The target is the carrier domain of ausA, a non-reducing polyketide synthase from Penicillium brasilianum. The site lies toward the domain's C-terminus, spanning helical surface, a connecting loop and the tail. The binder is a 114-residue nanobody, numbered sequentially along its chain rather than by an antibody scheme.

Target sequence: SSNGDDLRTVQAMLSELLGIPTSEIPASASLADVGVDSLMNTEVLSEIKNRFQVVITKSELTAIEDVGALVQRIFPGR

Starting nanobody: QVQLQESGGGLVQAGGSLRLSCAASGSVSSNDIMGWYRQAPGKQREFVAISLRRSNVYAGSVKGRFTISRDNAKNTVYLQMNSLEPEDTAVYYCNVKKRRESYWGQGTQVTVSA

Here is the predicted structure of the unmutated complex.
């Protein structure tokens, strides 16, 4: 598998959840700026657990600054 | 496999500083996640800090007081803990997350007295 596939997979999830096109979710995008806020945290965490079997706490998610950091947290070592 | 050896814990007065070290034996790449978690008695283990390839991530309760750093040549991660408070008292665990596996150290005790 490739690291580009991991990014695209996370972008697709976020696009679906937030209702914005993947072109607006580059790796450098701030999670807060794309709409991952206190109202969305629970739903985002639930989708990550359901899709990837990765448990991320709310405190951890709120501390992750951008999409690329989230991708690495979901897919470490890639 | 990866084995982790923590050091640097101890007893310190509030307002003091400690530096934790964790040396990893085995293969650890820059894309692996190295970090620190802690567990106080009677509480769940909680996130403290992780070192990602391009950024560091901190729990809100430690941001500005703790600094994670990583020496990839030595496969070692550090946690500089400043302005320590009694609520920082816990066993601190080093963690490495690889693609499908997670490795934990045995922990080092940090005790902050009032």
């Amino acid at each position: 598998s490739s690291n580009g596939d991991d990014l695209r997979t996370v972008q697709a999830m976020l696009s679906e959840l937030l209702g914005i096109p993947t072109s607006e979710i580059p790796a450098s995008a701030s999670l807060a700026d794309v709409g991952v806020d206190s109202l969305m945290n629970t739903e985002v965490l639930s989708e990550i657990k359901n899709r990837f079997q990765v448990v991320i706490t709310k405190s951890e998610l709120t501390a992750i600054e951008d999409v690329g950091a989230l991708v690495q947290r979901i897919f470490p070592g890639r | 496999q990866v084995q982790l050896q923590e050091s640097g814990g101890g007893l310190v007065q509030a307002g003091g500083s400690l530096r934790l070290s964790c040396a990893a034996s085995g293969s650890v790449s820059s894309n692996d996640i190295m970090g620190w978690y802690r567990q106080a008695p009677g509480k769940q283990r909680e996130f403290v800090a992780i070192s990602l390839r391009r950024s560091n991530v901190y729990a809100g309760s430690v941001k500005g007081r703790f600094t994670i750093s990583r020496d990839n040549a030595k496969n070692t991660v550090y946690l500089q803990m400043n302005s320590l408070e009694p609520e920082d008292t816990a066993v601190y665990y080093c963690n490495v997350k690889k693609r499908r596996e997670s490795y934990w150290g045995q922990g080092t005790q940090v005790t902050v007295s009032a």

All structures and binding effects here are a model's predictions, and none has been measured.

Initially, the nanobody's N31 and I33 (CDR1), L52 and R53 (CDR2) gather around the target's Q72. Its framework F47 meets the target's E60, its V57 covers A63 and I64, and CDR3 faces R73, P76 and R78. Every substitution below is in the nanobody and is made on the best design so far.

## Mutant 1: N31K

With N31K, the nanobody is predicted to bind much more loosely. N31 in CDR1 makes backbone hydrogen bonds with the target's Q72 and G77 and rests against G77 and R78. The lysine version has no reliable placement, perhaps because a long, positive side chain fits badly beside R78.

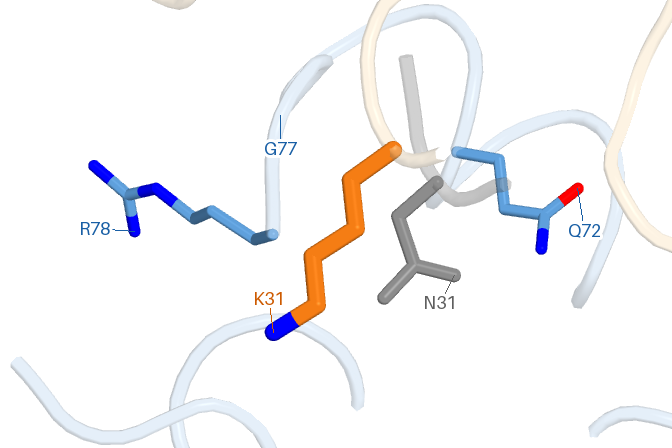
N31K near the target's Q72, G77 and R78, with the old side chain gray, the new one orange and target residues blue. In every panel, a dashed line is a polar contact in that particular model; a bond that most other predictions lack is treated as absent in the text.

## Mutant 2: N31G

N31G likely makes a better binder than the starting design. Glycine keeps the backbone hydrogen bonds to the target's Q72 and G77 but gives up the packing, suggesting that the backbone is what matters here. Elsewhere, the nanobody's F47 gains contact with the target's S59, and its R99 reaches D6 and F75. N31G is carried forward.

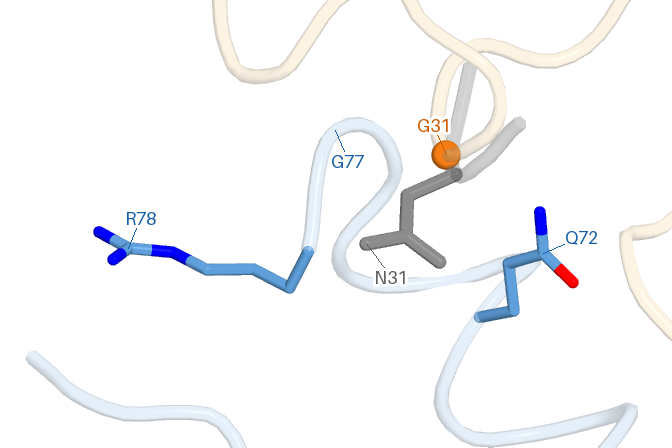
N31G beside the target's Q72, G77 and R78.

## Mutant 3: K97F+K98V

When K97F+K98V is modeled, the complex is strongly destabilized. In CDR3, K97 lies against the target's R73 and P76, while K98 only grazes P76. Although the change removes a like-charge pairing with R73, no dependable pose emerges, and neither substitution can be blamed individually.

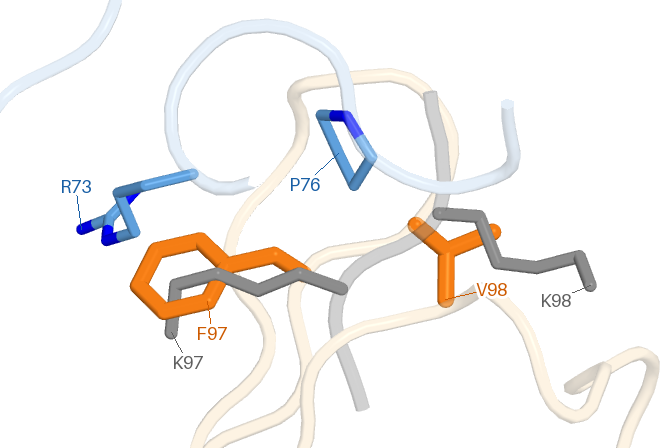
K97F+K98V with the target's R73 and P76.

## Mutant 4: R99T

Against the best design so far, R99T comes out about equal in predicted binding. R99 in CDR3 forms a salt bridge with the target's D6 and touches F75, but sits near the positive R78. Threonine trades all this for a hydrogen bond to the P76 backbone, so the gains and losses may cancel. R99 stays.

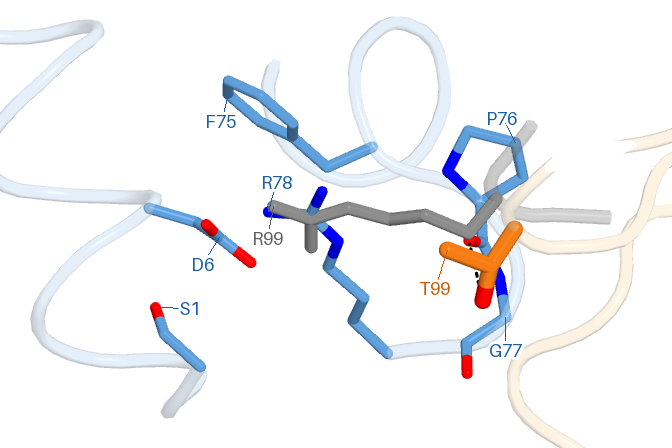
R99T with the target's D6, F75, P76 and R78.

## Mutant 5: I33F

Predicted binding deteriorates sharply with I33F. This CDR1 isoleucine nestles against the target's Q72, R73 and P76, and the model cannot settle on a pose with phenylalanine. A rigid ring is probably too large for the space.

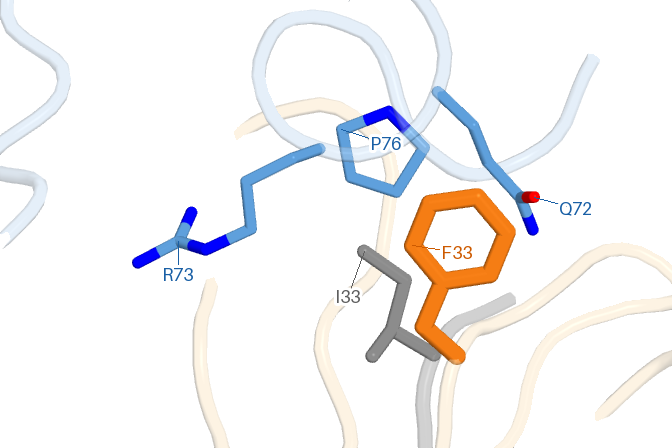
I33F overlaid on the earlier design's pose, with the target's Q72, R73 and P76.

## Mutant 6: R99N

The predicted effect of R99N is much weaker binding. Arginine's contacts with the target's D6 and F75 give way to an uncertain pose. Threonine also lacks those contacts and is tolerated, so their loss does not explain this result.

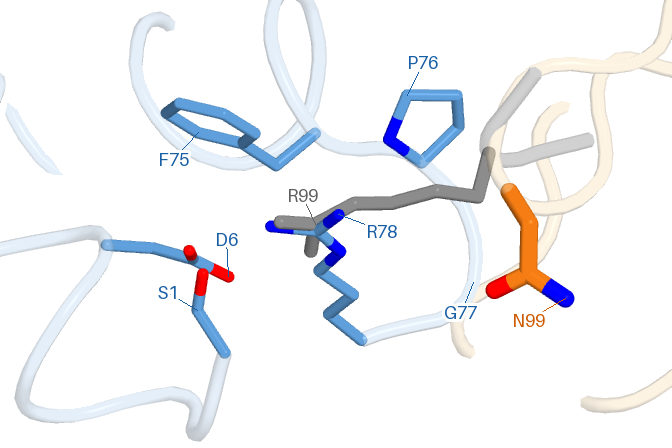
R99N with the target's D6, F75, P76 and R78.

## Mutant 7: I50V

The I50V nanobody is expected to hold the target far more loosely. I50 in CDR2 only brushes the target's E60 and R73, yet removing one methyl group leaves no trustworthy pose. The contacts do not account for this, though I50 might support neighboring binder residues.

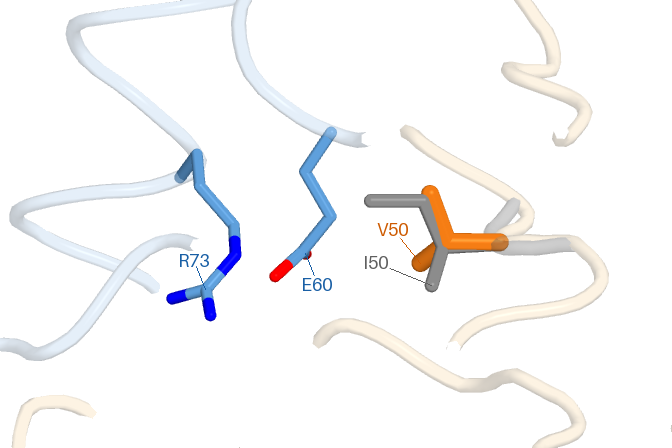
I50V overlaid on the earlier design's pose, with the target's E60 and R73.

## Mutant 8: R53Y

R53Y likely gives a poorer binder than the best design so far. R53 in CDR2 hydrogen-bonds through its backbone to the target's Q72 and through its side chain to the R78 backbone. Tyrosine keeps the Q72 bond and leans on that residue, but loses R78. The nanobody's R54 gains a salt bridge to the target's D66 and contact with G68, apparently without making up the loss.

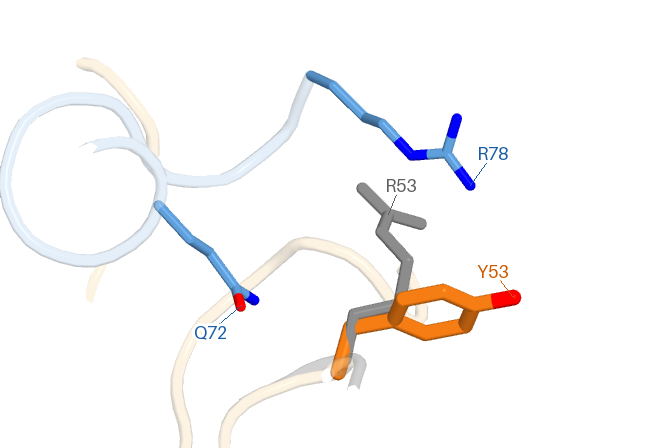
R53Y with the target's Q72 and R78.

## Mutant 9: S30K+V57A

Modeling S30K+V57A gives a greatly stabilized complex. Position 30 in CDR1 only skims the target's Q72, as either serine or lysine. In CDR2, A57 keeps valine's contact with the target's A63 but loses I64. A smaller residue may let the surfaces settle together, but the contacts show no clear cause, and the credit cannot be divided. Both substitutions are carried forward.

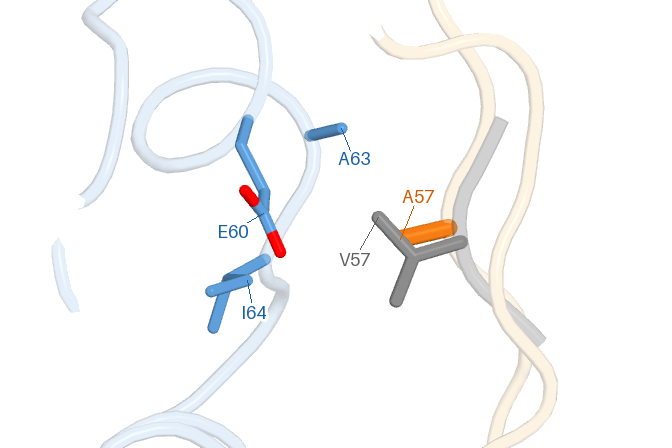
V57A with the target's E60, A63 and I64.

## Mutant 10: R99Y

Compared with the best design so far, R99Y places higher for predicted binding. The salt bridge to the target's D6 goes, but tyrosine lies against F75 and R78, hydrogen-bonds to R78, and pairs backbone to backbone with P76. A neutral ring with a hydroxyl plausibly suits this mix of aromatic and positive neighbors. R99Y is kept.

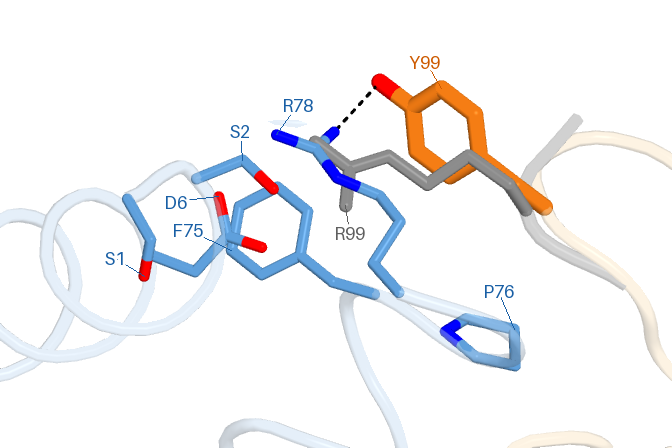
R99Y with the target's D6, F75, P76 and R78.

## Mutant 11: R53Y

Predicted binding declines with R53Y on this updated background. Tyrosine again retains the backbone hydrogen bond to the target's Q72 and drops the bond to the R78 backbone. The repeat suggests that arginine's long reach to the target's tail is useful.

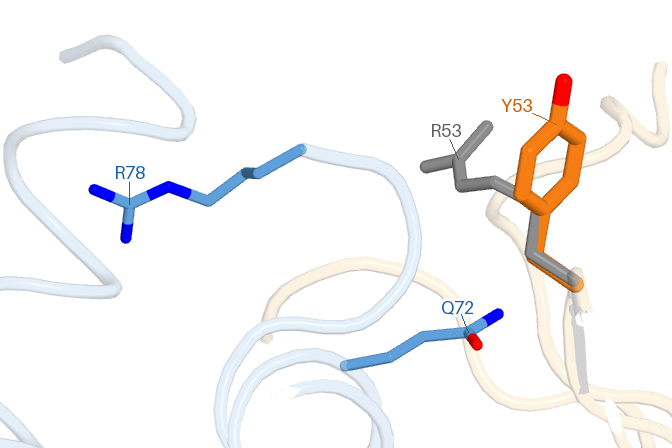
R53Y in the updated design, with the target's Q72 and R78.

## Mutant 12: A57F

A57F is expected to make binding far weaker. Alanine sits against the target's A63, whereas the phenylalanine version cannot be positioned with any certainty. Since both valine and alanine fit here, crowding by the ring is a reasonable explanation.

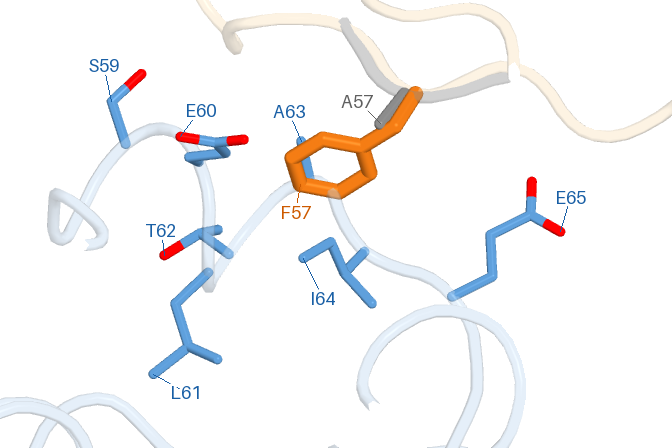
A57F overlaid on the earlier design's pose, with the target's S59 through E65.

## Mutant 13: Y58E+K97R

With Y58E+K97R, the computed grip on the target is much looser. Position 58 in CDR2 still only grazes the target's A63. R97, like lysine, lies against R73 and P76, with its positive charge close to that of R73. These essentially unchanged contacts explain neither the drop nor which substitution causes it.

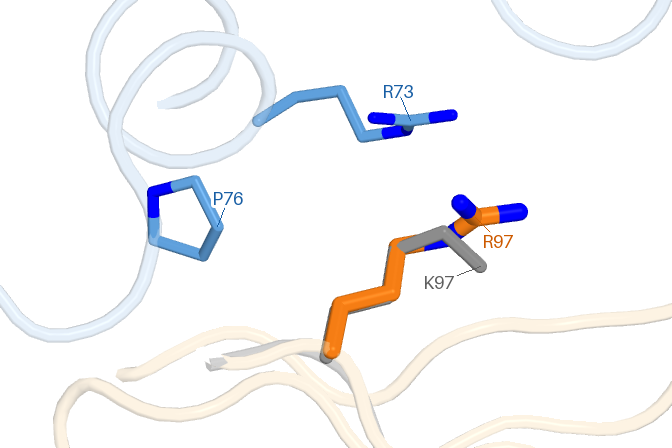
K97R with the target's R73 and P76.

## Mutant 14: S55K

S55K is probably a poorer binder than the best design so far. S55 in CDR2 has only marginal contact with the target's E65 and A69, while lysine lies along E65 and forms a salt bridge with it. The nanobody's R54 also pairs with the target's D66, and its R53 presses on Q72. However, its L52 loses contact with the target's A69, so the new charge pairs may come at the cost of hydrophobic fit.

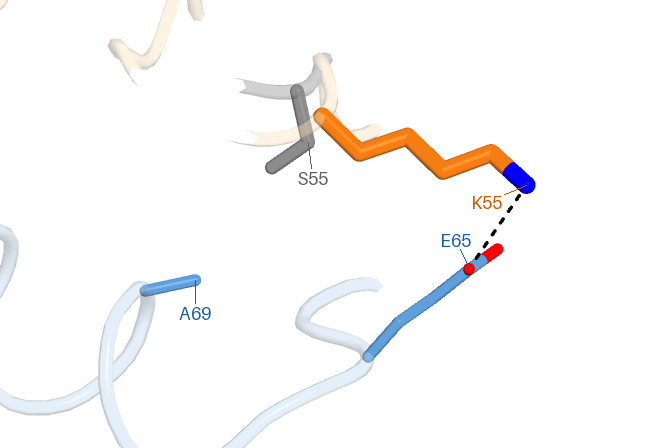
S55K with the target's E65 and A69.

## Mutant 15: K97E

When K97E is modeled, the stability of the complex is essentially unaffected. Glutamate removes the like-charge pairing with the target's R73 and still touches P76, but it loses the packing against R73 and forms no salt bridge. Relieved repulsion may simply offset lost contact. K97 stays.

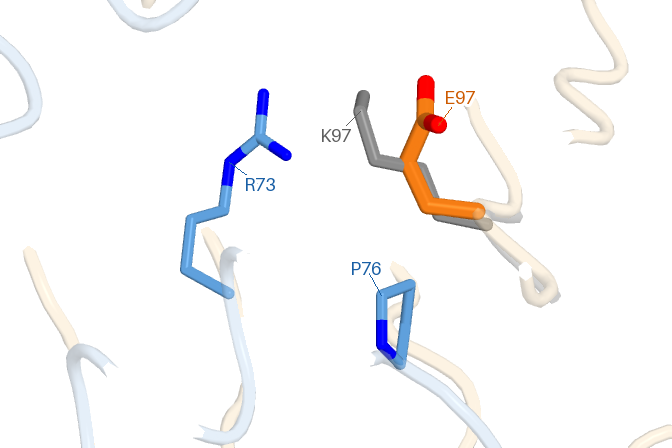
K97E with the target's R73 and P76.

## Mutant 16: Y99G

Set against the best design so far, Y99G falls lower in predicted binding. Glycine preserves the backbone hydrogen bond with the target's P76 but loses the packing on F75 and R78 and the hydrogen bond to R78. This supports a contribution from the tyrosine side chain itself.

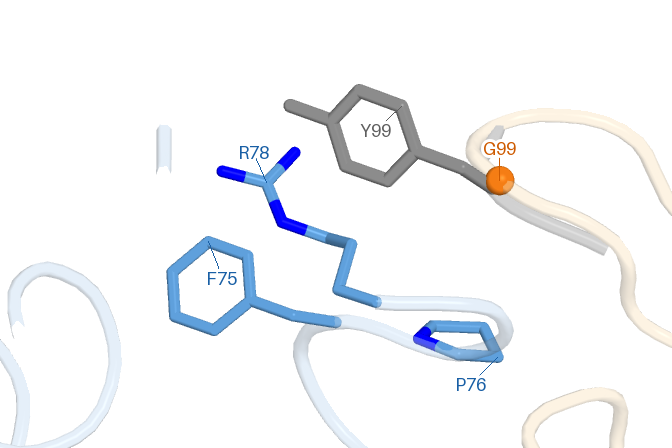
Y99G with the target's F75, P76 and R78.

## Mutant 17: L52A

Modeled binding worsens greatly with L52A. This CDR2 leucine covers the target's A69 and Q72, and with alanine no convincing pose is found. The shorter side chain presumably leaves a gap against the helix, consistent with the lost A69 contact in S55K.

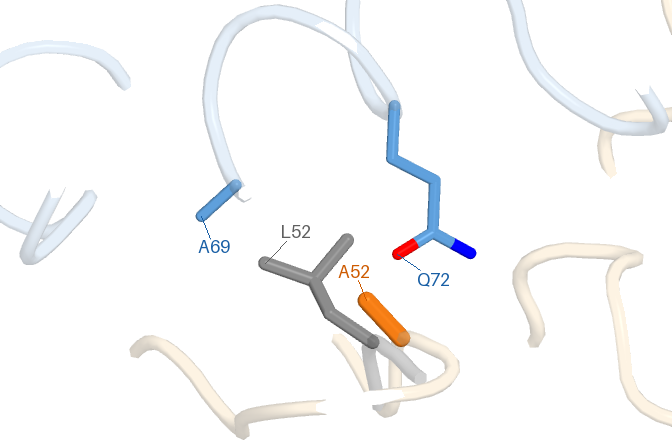
L52A overlaid on the earlier design's pose, with the target's A69 and Q72.

## Mutant 18: Y58L+R100S

Y58L+R100S is predicted to make binding neither stronger nor weaker. Position 58 remains at the fringe of the target's A63, and position 100 in CDR3 has no lasting target contact with either side chain. The nanobody's A57 picks up the target's I64 without evident benefit. The pair is not carried forward.

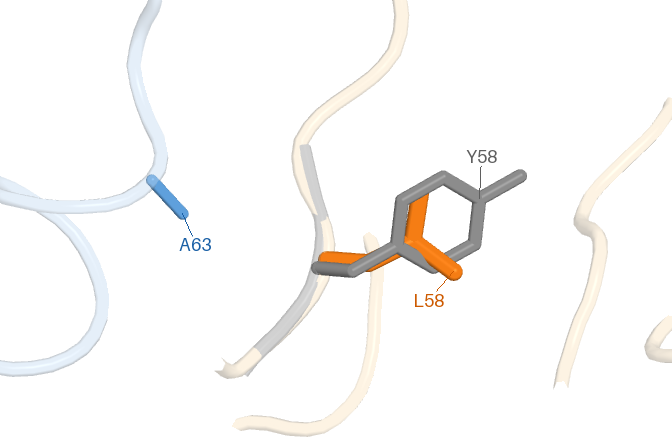
Y58L with the target's A63.

## The overall best design

The best design is mutant 10, which carries S30K+N31G+V57A+R99Y. It is predicted to bind far better than the starting nanobody, and its interface is modeled with confidence.

Final sequence: QVQLQESGGGLVQAGGSLRLSCAASGSVSKGDIMGWYRQAPGKQREFVAISLRRSNAYAGSVKGRFTISRDNAKNTVYLQMNSLEPEDTAVYYCNVKKYRESYWGQGTQVTVSA

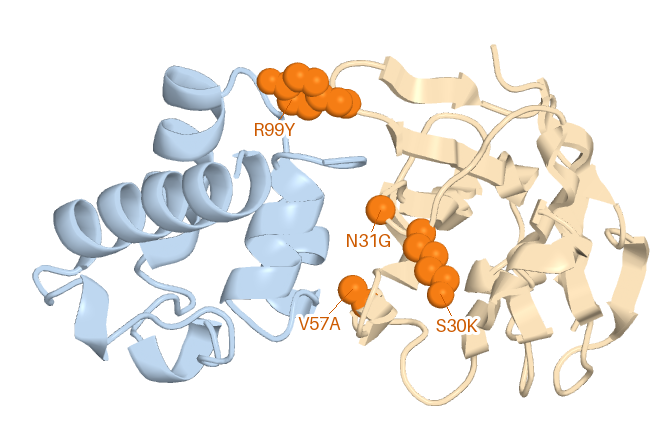
The final complex, with the target pale blue, the binder pale orange and side chains that differ from the start as orange spheres.

## What this target wants

The predictions favor a close fit around the target's Q72 and its tail from F75 to R78. On the nanobody, that means glycine at 31, whose backbone bonds to Q72 and G77, and medium-sized aliphatic residues at 33 and 52 to cover the helix and P76. Arginine at 53 reaches the tail's backbone, while tyrosine at 99 engages both F75 and R78.

Near the target's S59, E60 and A63, the favored design retains F47 and has a small residue at 57, although alanine's benefit is seen only together with K30. I50 is worth keeping despite its slight contact.

The models argue against phenylalanine at 33 or 57, lysine at 31, tyrosine at 53, asparagine or glycine at 99, and trimming 50 or 52. Charge matching alone is a poor guide: a new salt bridge from 55 accompanies weaker predicted binding, reversing the charge at 97 changes little, and the preferred residue at 99 gives up a salt bridge for packing and hydrogen bonds.